User: The target is a CBS domain-containing protein from Rhodospirillales.

Target sequence: MTVVSEVLNRKGHNVASILPSESIRTAARTLTDRRIGALVVCDRRGRLAGILSERDIVRAVAMHGADALDMPVEDLMTRQVKTCRPEDTIKDLMQMMTLRRHRHVPVCNEAGDLAGVISIGDAVKARLDEQAHEVAVLKDLALVR

Starting binder sequence: ESEIDRFFRLFRRLRESLERSGPPDEEVDDQFWAFLDAFLRLSEDDFREIAREFERLGFDFSDFDLADQ

This is the structural model for those sequences.
Amino acid sequence: MTVVSEVLNRKGHNVASILPSESIRTAARTLTDRRIGALVVCDRRGRLAGILSERDIVRAVAMHGADALDMPVEDLMTRQVKTCRPEDTIKDLMQMMTLRRHRHVPVCNEAGDLAGVISIGDAVKARLDEQAHEVAVLKDLALVR
Amino acid sequence: ESEIDRFFRLFRRLRESLERSGPPDEEVDDQFWAFLDAFLRLSEDDFREIAREFERLGFDFSDFDLADQ
Repeated sequence: MTVVSEVLNRKGHNVASILPSESIRTAARTLTDRRIGALVVCDRRGRLAGILSERDIVRAVAMHGADALDMPVEDLMTRQVKTCRPEDTIKDLMQMMTLRRHRHVPVCNEAGDLAGVISIGDAVKARLDEQAHEVAVLKDLALVR
Repeated sequence: ESEIDRFFRLFRRLRESLERSGPPDEEVDDQFWAFLDAFLRLSEDDFREIAREFERLGFDFSDFDLADQ
């Protein structure tokens, strides 16, 4: 039963934040440079203000063209962010992600400090890895049909 | 239709949609979440079987994060 903290330990605590006033151009560069799919938006006091994903940026460019790059993050970020805790199970996190259609969820400890971000891809991989250590031959036909 | 058969049917549909040229749309997004719902409905035994098959094939689920670009 894999927990969120184990996934963060495995992928690294490579969490990046950005201010709400920073530009989408800066956000896009950060996502690309860090090879991550979402940024946590934190105000100057360190409090969670939202989350901004690659999808949000793609959508903004589709709607506004190149002008999107100069927009502030706060104009495009998701403000109602559900978080999870390091001790939550990956299975329960996936259920919440599916229910709310959230592709990225920030991980916050009991003190409210940001510990990382889990993507839906991270969660799926972790669930599959949980089972894959079992030694058994899989049937080839499962994907042919 | 079994849950595992439903899972693979939805998986194939999503893959075919992602392989088409053009920007993803609401239909592709709905297919993604339907696939994920099917994934979550699997029994632990079904899920173990799927996990072994996906490991054998070397499938990388990180593409799902990129598919919502």

Expert: Every structure and outcome here is a computational prediction, and none comes from an experiment.

User: What is the verdict on the binder's Phe64→Met?

Expert: Neutral; predicted binding is flat. In the parent, loop residue Phe64 forms a backbone hydrogen bond to target Arg103, which methionine only grazes. Binder Glu44 and Asp68 also lose salt bridges to target Lys91 and Arg103, and binder Asp65 loses its hydrogen bond to the target's Gly121 backbone. These links seem dispensable, and the parent stays.

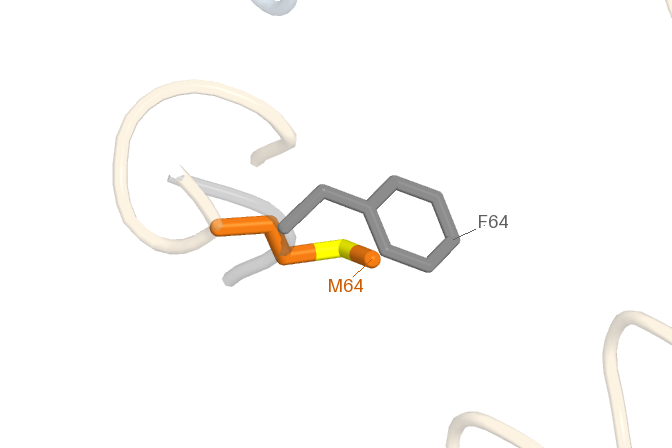
Phe64→Met, with the old side chain gray and the new one orange; target residues, blue in close-ups, are too distant to appear here. The close-ups each come from a single predicted structure, whose polar contacts are dashed; the description keeps to bonds found in a majority of the models.

User: Is Phe11→His a gain, a loss or neutral?

Expert: Neutral, as modelled. Neither residue at this first-helix position holds a steady target contact, although the pose shifts. Binder Glu55 gains a salt bridge to target Lys139, while binder Phe61, Phe64 and Asp65 lose links to target Val124, Arg103 and Ser119, respectively. Phe11 stays.

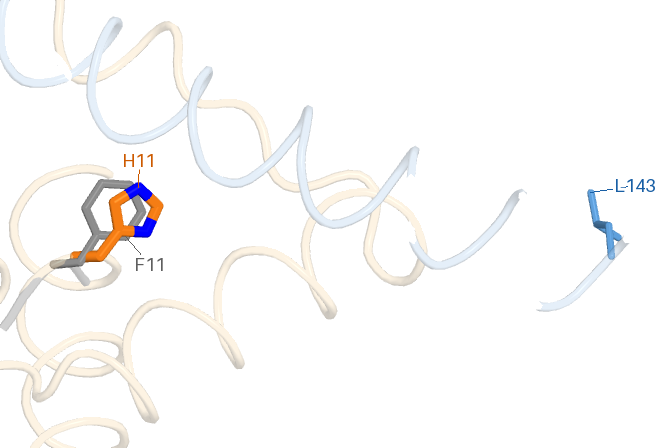
Phe11→His, with target Leu143.

User: How does the Arg52→Phe mutant compare with the parent?

Expert: It is predicted to bind about as well. Arg52, in the third helix, has no lasting contact with the target, whereas phenylalanine rests against target Val135. That nonpolar pairing is chemically reasonable but apparently adds little, and it is not carried forward.

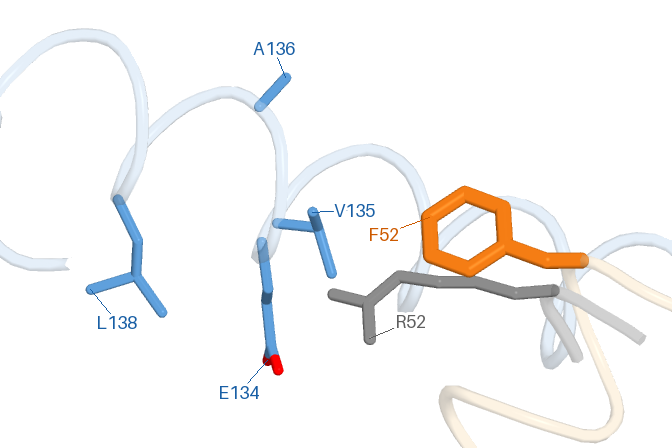
Arg52→Phe, with target Glu134, Val135, Ala136 and Leu138.

User: How would you judge Asp29→Val?

Expert: Unfavourable; predicted binding goes down. Asp29, in the second helix, forms salt bridges with target Arg55, Arg101 and Arg103. Valine offers this positive cluster no countercharge, which may be why the mutant has no reliable pose. The parent stays.

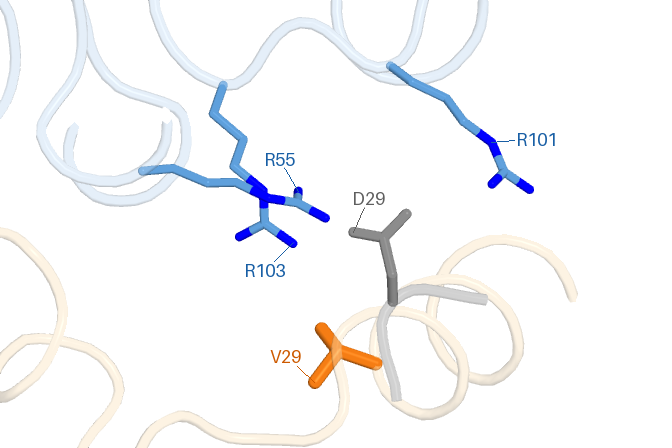
Asp29→Val laid onto the parent's pose, with target Arg55, Arg101 and Arg103.

User: Which label fits Asp29→Tyr: gain, loss or neutral?

Expert: A predicted loss, again without a dependable binding arrangement. Tyrosine can hydrogen-bond and stack against arginine, but it is bulky and uncharged. Since two very different neutral side chains both fare worse, the aspartate's charge probably matters, and Asp29 is retained.

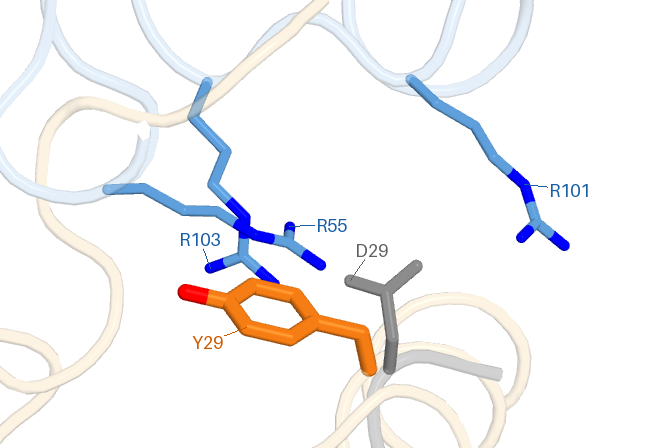
Asp29→Tyr overlaid on the parent's pose, with target Arg55, Arg101 and Arg103.

User: How does Phe32→His bind relative to the parent?

Expert: More weakly, the prediction says. Phe32, in the second helix, lies against target Arg103 and Ile120, while the histidine mutant cannot be placed with confidence. A smaller, more polar ring is plausibly a poorer partner for isoleucine and the hydrocarbon stretch of arginine. Phe32 stays.

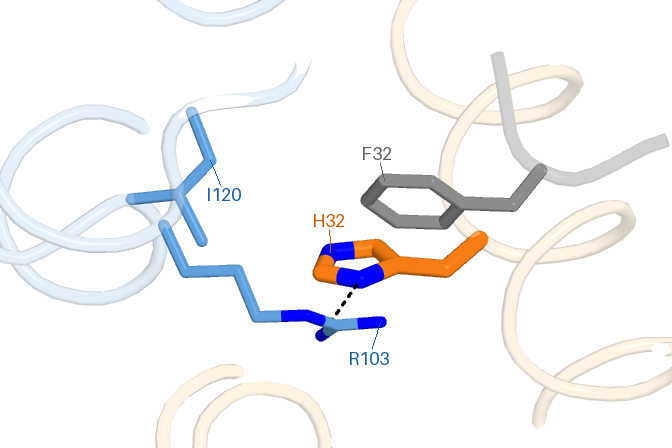
Phe32→His, with target Arg103 and Ile120.

User: What verdict does Glu53→Ala get?

Expert: Unfavourable; computed binding falls, and the mutant's placement is uncertain. Glu53, in the third helix, has no steady target contact to lose, so the contacts do not explain this result. The glutamate is kept.

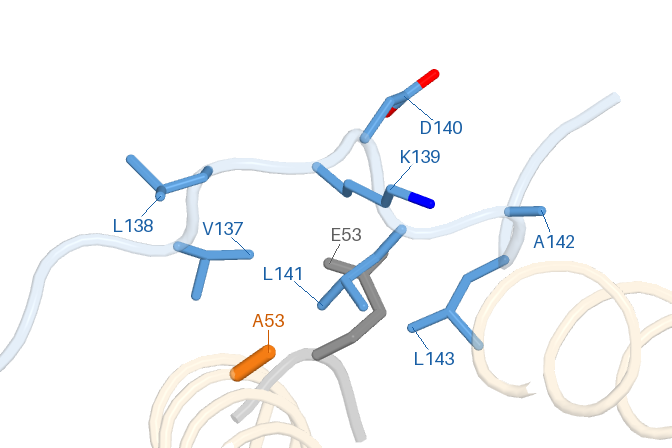
Glu53→Ala, with target residues Val137 through Leu143.

User: Gain, loss or neutral for Phe8→Leu?

Expert: Predicted neutral. This first-helix position stays hydrophobic, and neither side chain engages the target consistently. The ring seems unnecessary for the interface, but the parent is unchanged.

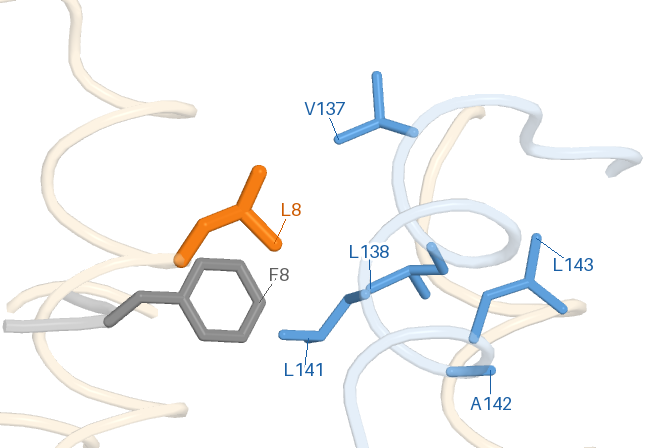
Phe8→Leu, with target Val137, Leu138, Leu141, Ala142 and Leu143.

User: Describe how Ile50→Val binds compared with the parent.

Expert: It is predicted to bind more tightly and becomes the new parent. The replacement trims a methyl group from the third helix, where neither residue steadily touches the target. Binder Arg48 even loses its salt bridge to target Glu134, and binder Phe64 and Asp65 lose hydrogen bonds to target Arg103 and Gly121. The contacts leave the gain unexplained; altered packing within the binder is only a guess.

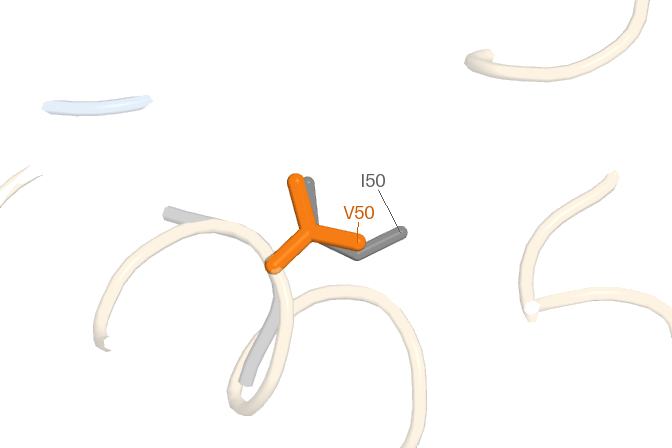
Ile50→Val, with no target residue near enough to draw.

User: What is your verdict on Pro24→Met?

Expert: Favourable; predicted binding goes up. Pro24, in the loop before the second helix, only brushes target Arg55. Methionine lies against target Arg55, Val58 and Arg59, so its long, flexible side chain likely covers nonpolar surface that proline cannot reach. Binder Pro23 also gains a backbone hydrogen bond to target Arg55, and binder Arg48 regains its bridge to target Glu134. The parent now carries Pro24→Met + Ile50→Val.

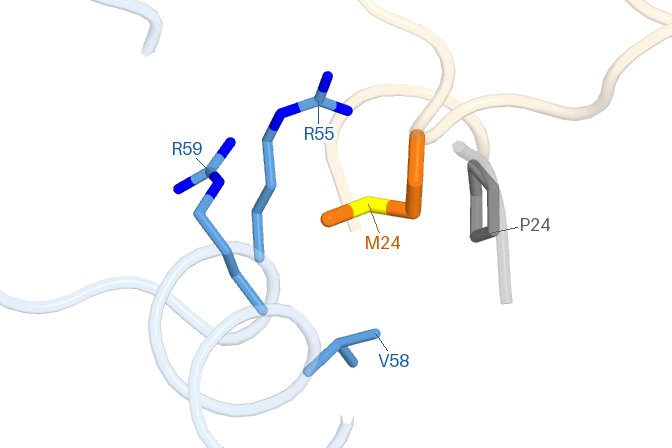
Pro24→Met, with target Arg55, Val58 and Arg59.

User: Would you label Glu55→Lys a gain, a loss or neutral?

Expert: Neutral in the prediction. In the current parent, third-helix Glu55 just skims target Ala132, and lysine finds no steady partner. Binder Asp68 picks up contact with target His104. Charge at binder position 55 seems to matter little, and the glutamate stays.

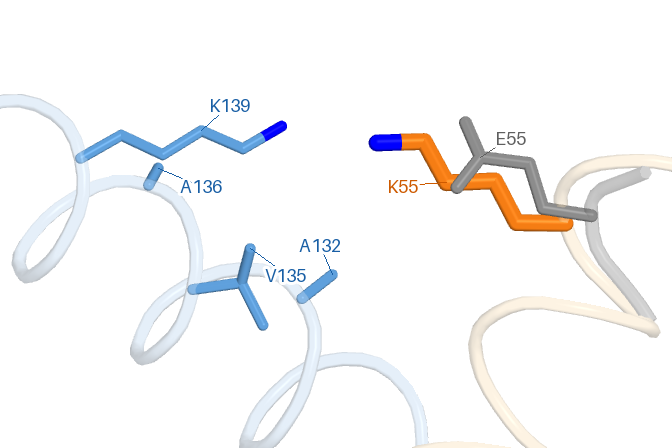
Glu55→Lys, with target Ala132, Val135, Ala136 and Lys139.

User: How does Trp33→Tyr compare with the parent?

Expert: It is predicted to bind far more weakly. Trp33, in the second helix, nestles against target Thr98, Arg101, His102 and Arg103. Tyrosine still touches the stretch from Arg101 to Arg103 and hydrogen-bonds to its backbone, but both it and binder Leu40 lose target Thr98.

Elsewhere, binder Pro23 switches its hydrogen bond from target Arg55 to Arg103, and binder Arg48 loses target Glu134, while binder Met24 and Phe61 pick up target Glu54 and Lys125. The new contacts apparently cannot make up for tryptophan's broad double ring, so Trp33 stays.

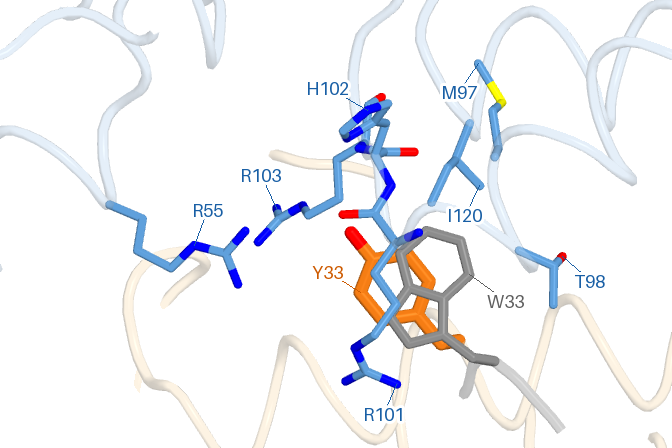
Trp33→Tyr, with target residues including Thr98, Arg101, His102 and Arg103.

User: And the verdict on Glu55→Asp?

Expert: Neutral; modelled binding is flat. The shorter acid gives up the faint touch on target Ala132. Together with the lysine mutant, this suggests that neither length nor charge is critical here. The parent stands.

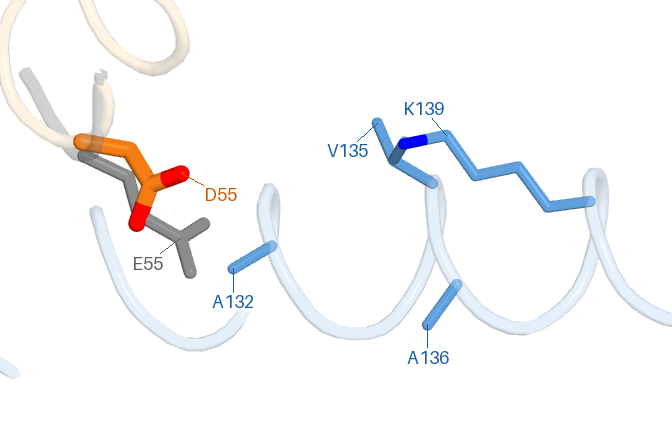
Glu55→Asp, with target Ala132, Val135, Ala136 and Lys139.

User: Is Phe47→Leu a gain, a loss or neutral?

Expert: A predicted gain. Both residues pack from the third helix against target Arg127 and Gln131, so the smaller leucine may simply fit that helical surface better. Binder Asp68 also gains packing and a hydrogen bond with target His104, though similar packing accompanies the neutral Glu55→Lys. The parent becomes Pro24→Met + Phe47→Leu + Ile50→Val.

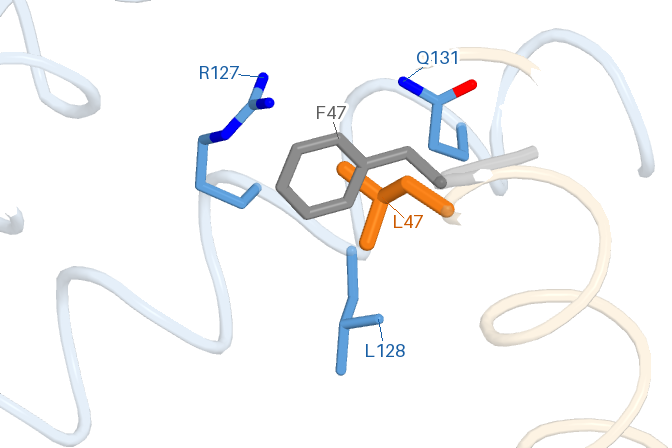
Phe47→Leu, with target Arg127, Leu128 and Gln131.

User: How does Phe61→Tyr bind next to that parent?

Expert: About equally, by prediction. Loop residue Phe61 sits against target Val124, Lys125 and Leu128; tyrosine keeps these and adds target Gly121. Binder Val50 reaches target Leu128, but binder Leu47 loses target Arg127, and binder Asp68 leaves target His104. The hydroxyl seems tolerated without net benefit, so Phe61 stays.

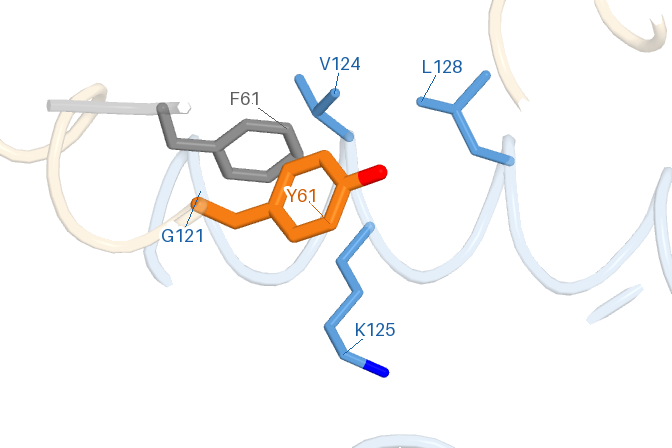
Phe61→Tyr, with target Gly121, Val124, Lys125 and Leu128.

User: How do you judge Met24→Val?

Expert: Unfavourable; expected binding drops. In this parent, Met24 contacts target Arg55 and Val58, whereas valine keeps only Val58. Binder Asp68 also loses its hydrogen bond to target His104. Valine and proline are both short, which suggests this loop position needs reach as well as nonpolar character. Met24 remains.

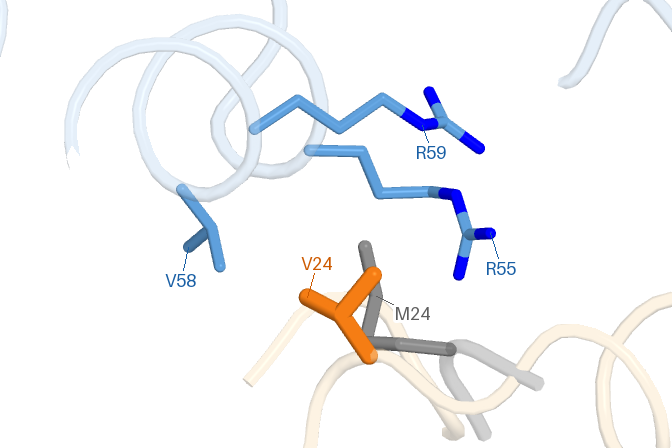
Met24→Val, with target Arg55, Val58 and Arg59.

User: What label goes on Asp37→Ala?

Expert: Neutral, as computed. Both side chains only graze target Thr98 from the second helix. Unlike binder Asp29, this acid has no salt bridge to the target, which may be why its charge is expendable. The parent is kept.

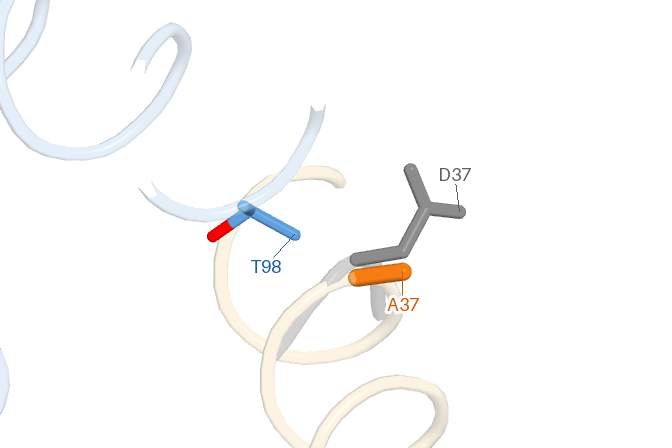
Asp37→Ala, with target Thr98.

User: How does Ser21→Asp compare with the parent?

Expert: It is predicted to bind much the same. Neither residue at this first-helix position has a steady target partner, so the added charge seems to go unused. Ser21 stays.

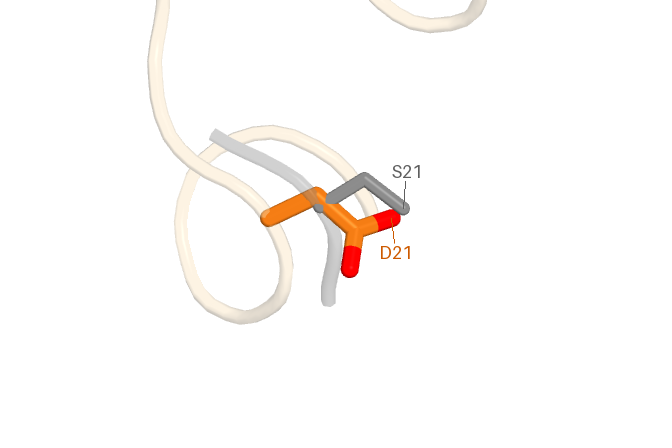
Ser21→Asp, with no target residue within drawing range.

User: Which design comes out best overall?

Expert: The one carrying Pro24→Met + Phe47→Leu + Ile50→Val. It is predicted to bind far better than the starting design, with a confidently modelled interface.

Its sequence is: ESEIDRFFRLFRRLRESLERSGPMDEEVDDQFWAFLDAFLRLSEDDLREVAREFERLGFDFSDFDLADQ

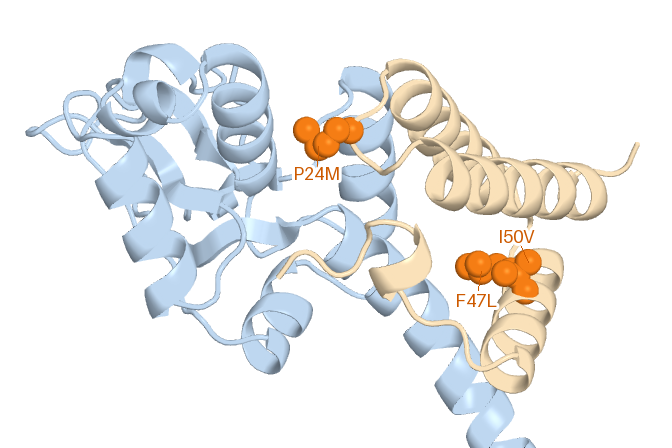
The final complex, with the target pale blue, the binder pale orange and side chains that differ from the start shown as orange spheres.

User: What does this target want from a binder?

Expert: The predictions favour an acid backed by large nonpolar side chains at the target's arginine cluster. Binder Asp29 pairs with target Arg55 and Arg103, Phe32 covers target Arg103 and Ile120, and Trp33 spans target Thr98 and Arg101 through Arg103. Beside them, a long, flexible residue such as binder Met24 reaches target Arg55 and Val58.

Along the target helix running through Val124, Arg127, Leu128 and Gln131, they favour hydrophobic cover: leucine over phenylalanine at binder position 47, and either phenylalanine or tyrosine at 61. Binder position 50 prefers valine to isoleucine, for unclear reasons.

Binder Leu36, Phe39, Leu40, Ala51 and Phe54 supply further packing. Binder Asp30, Glu44, Arg48 and Asp65 form salt bridges with target Arg101, Arg127, Glu134 and Arg103, respectively, and binder Asp68 hydrogen-bonds to target His104. None of these is replaced here, so their individual importance is unknown.

The predictions argue against removing the binder's charge at 29, putting a smaller, polar ring at 32, shortening 24 and, above all, exchanging Trp33 for tyrosine. They also favour keeping binder Glu53 over alanine, even though it has no steady contact with the target.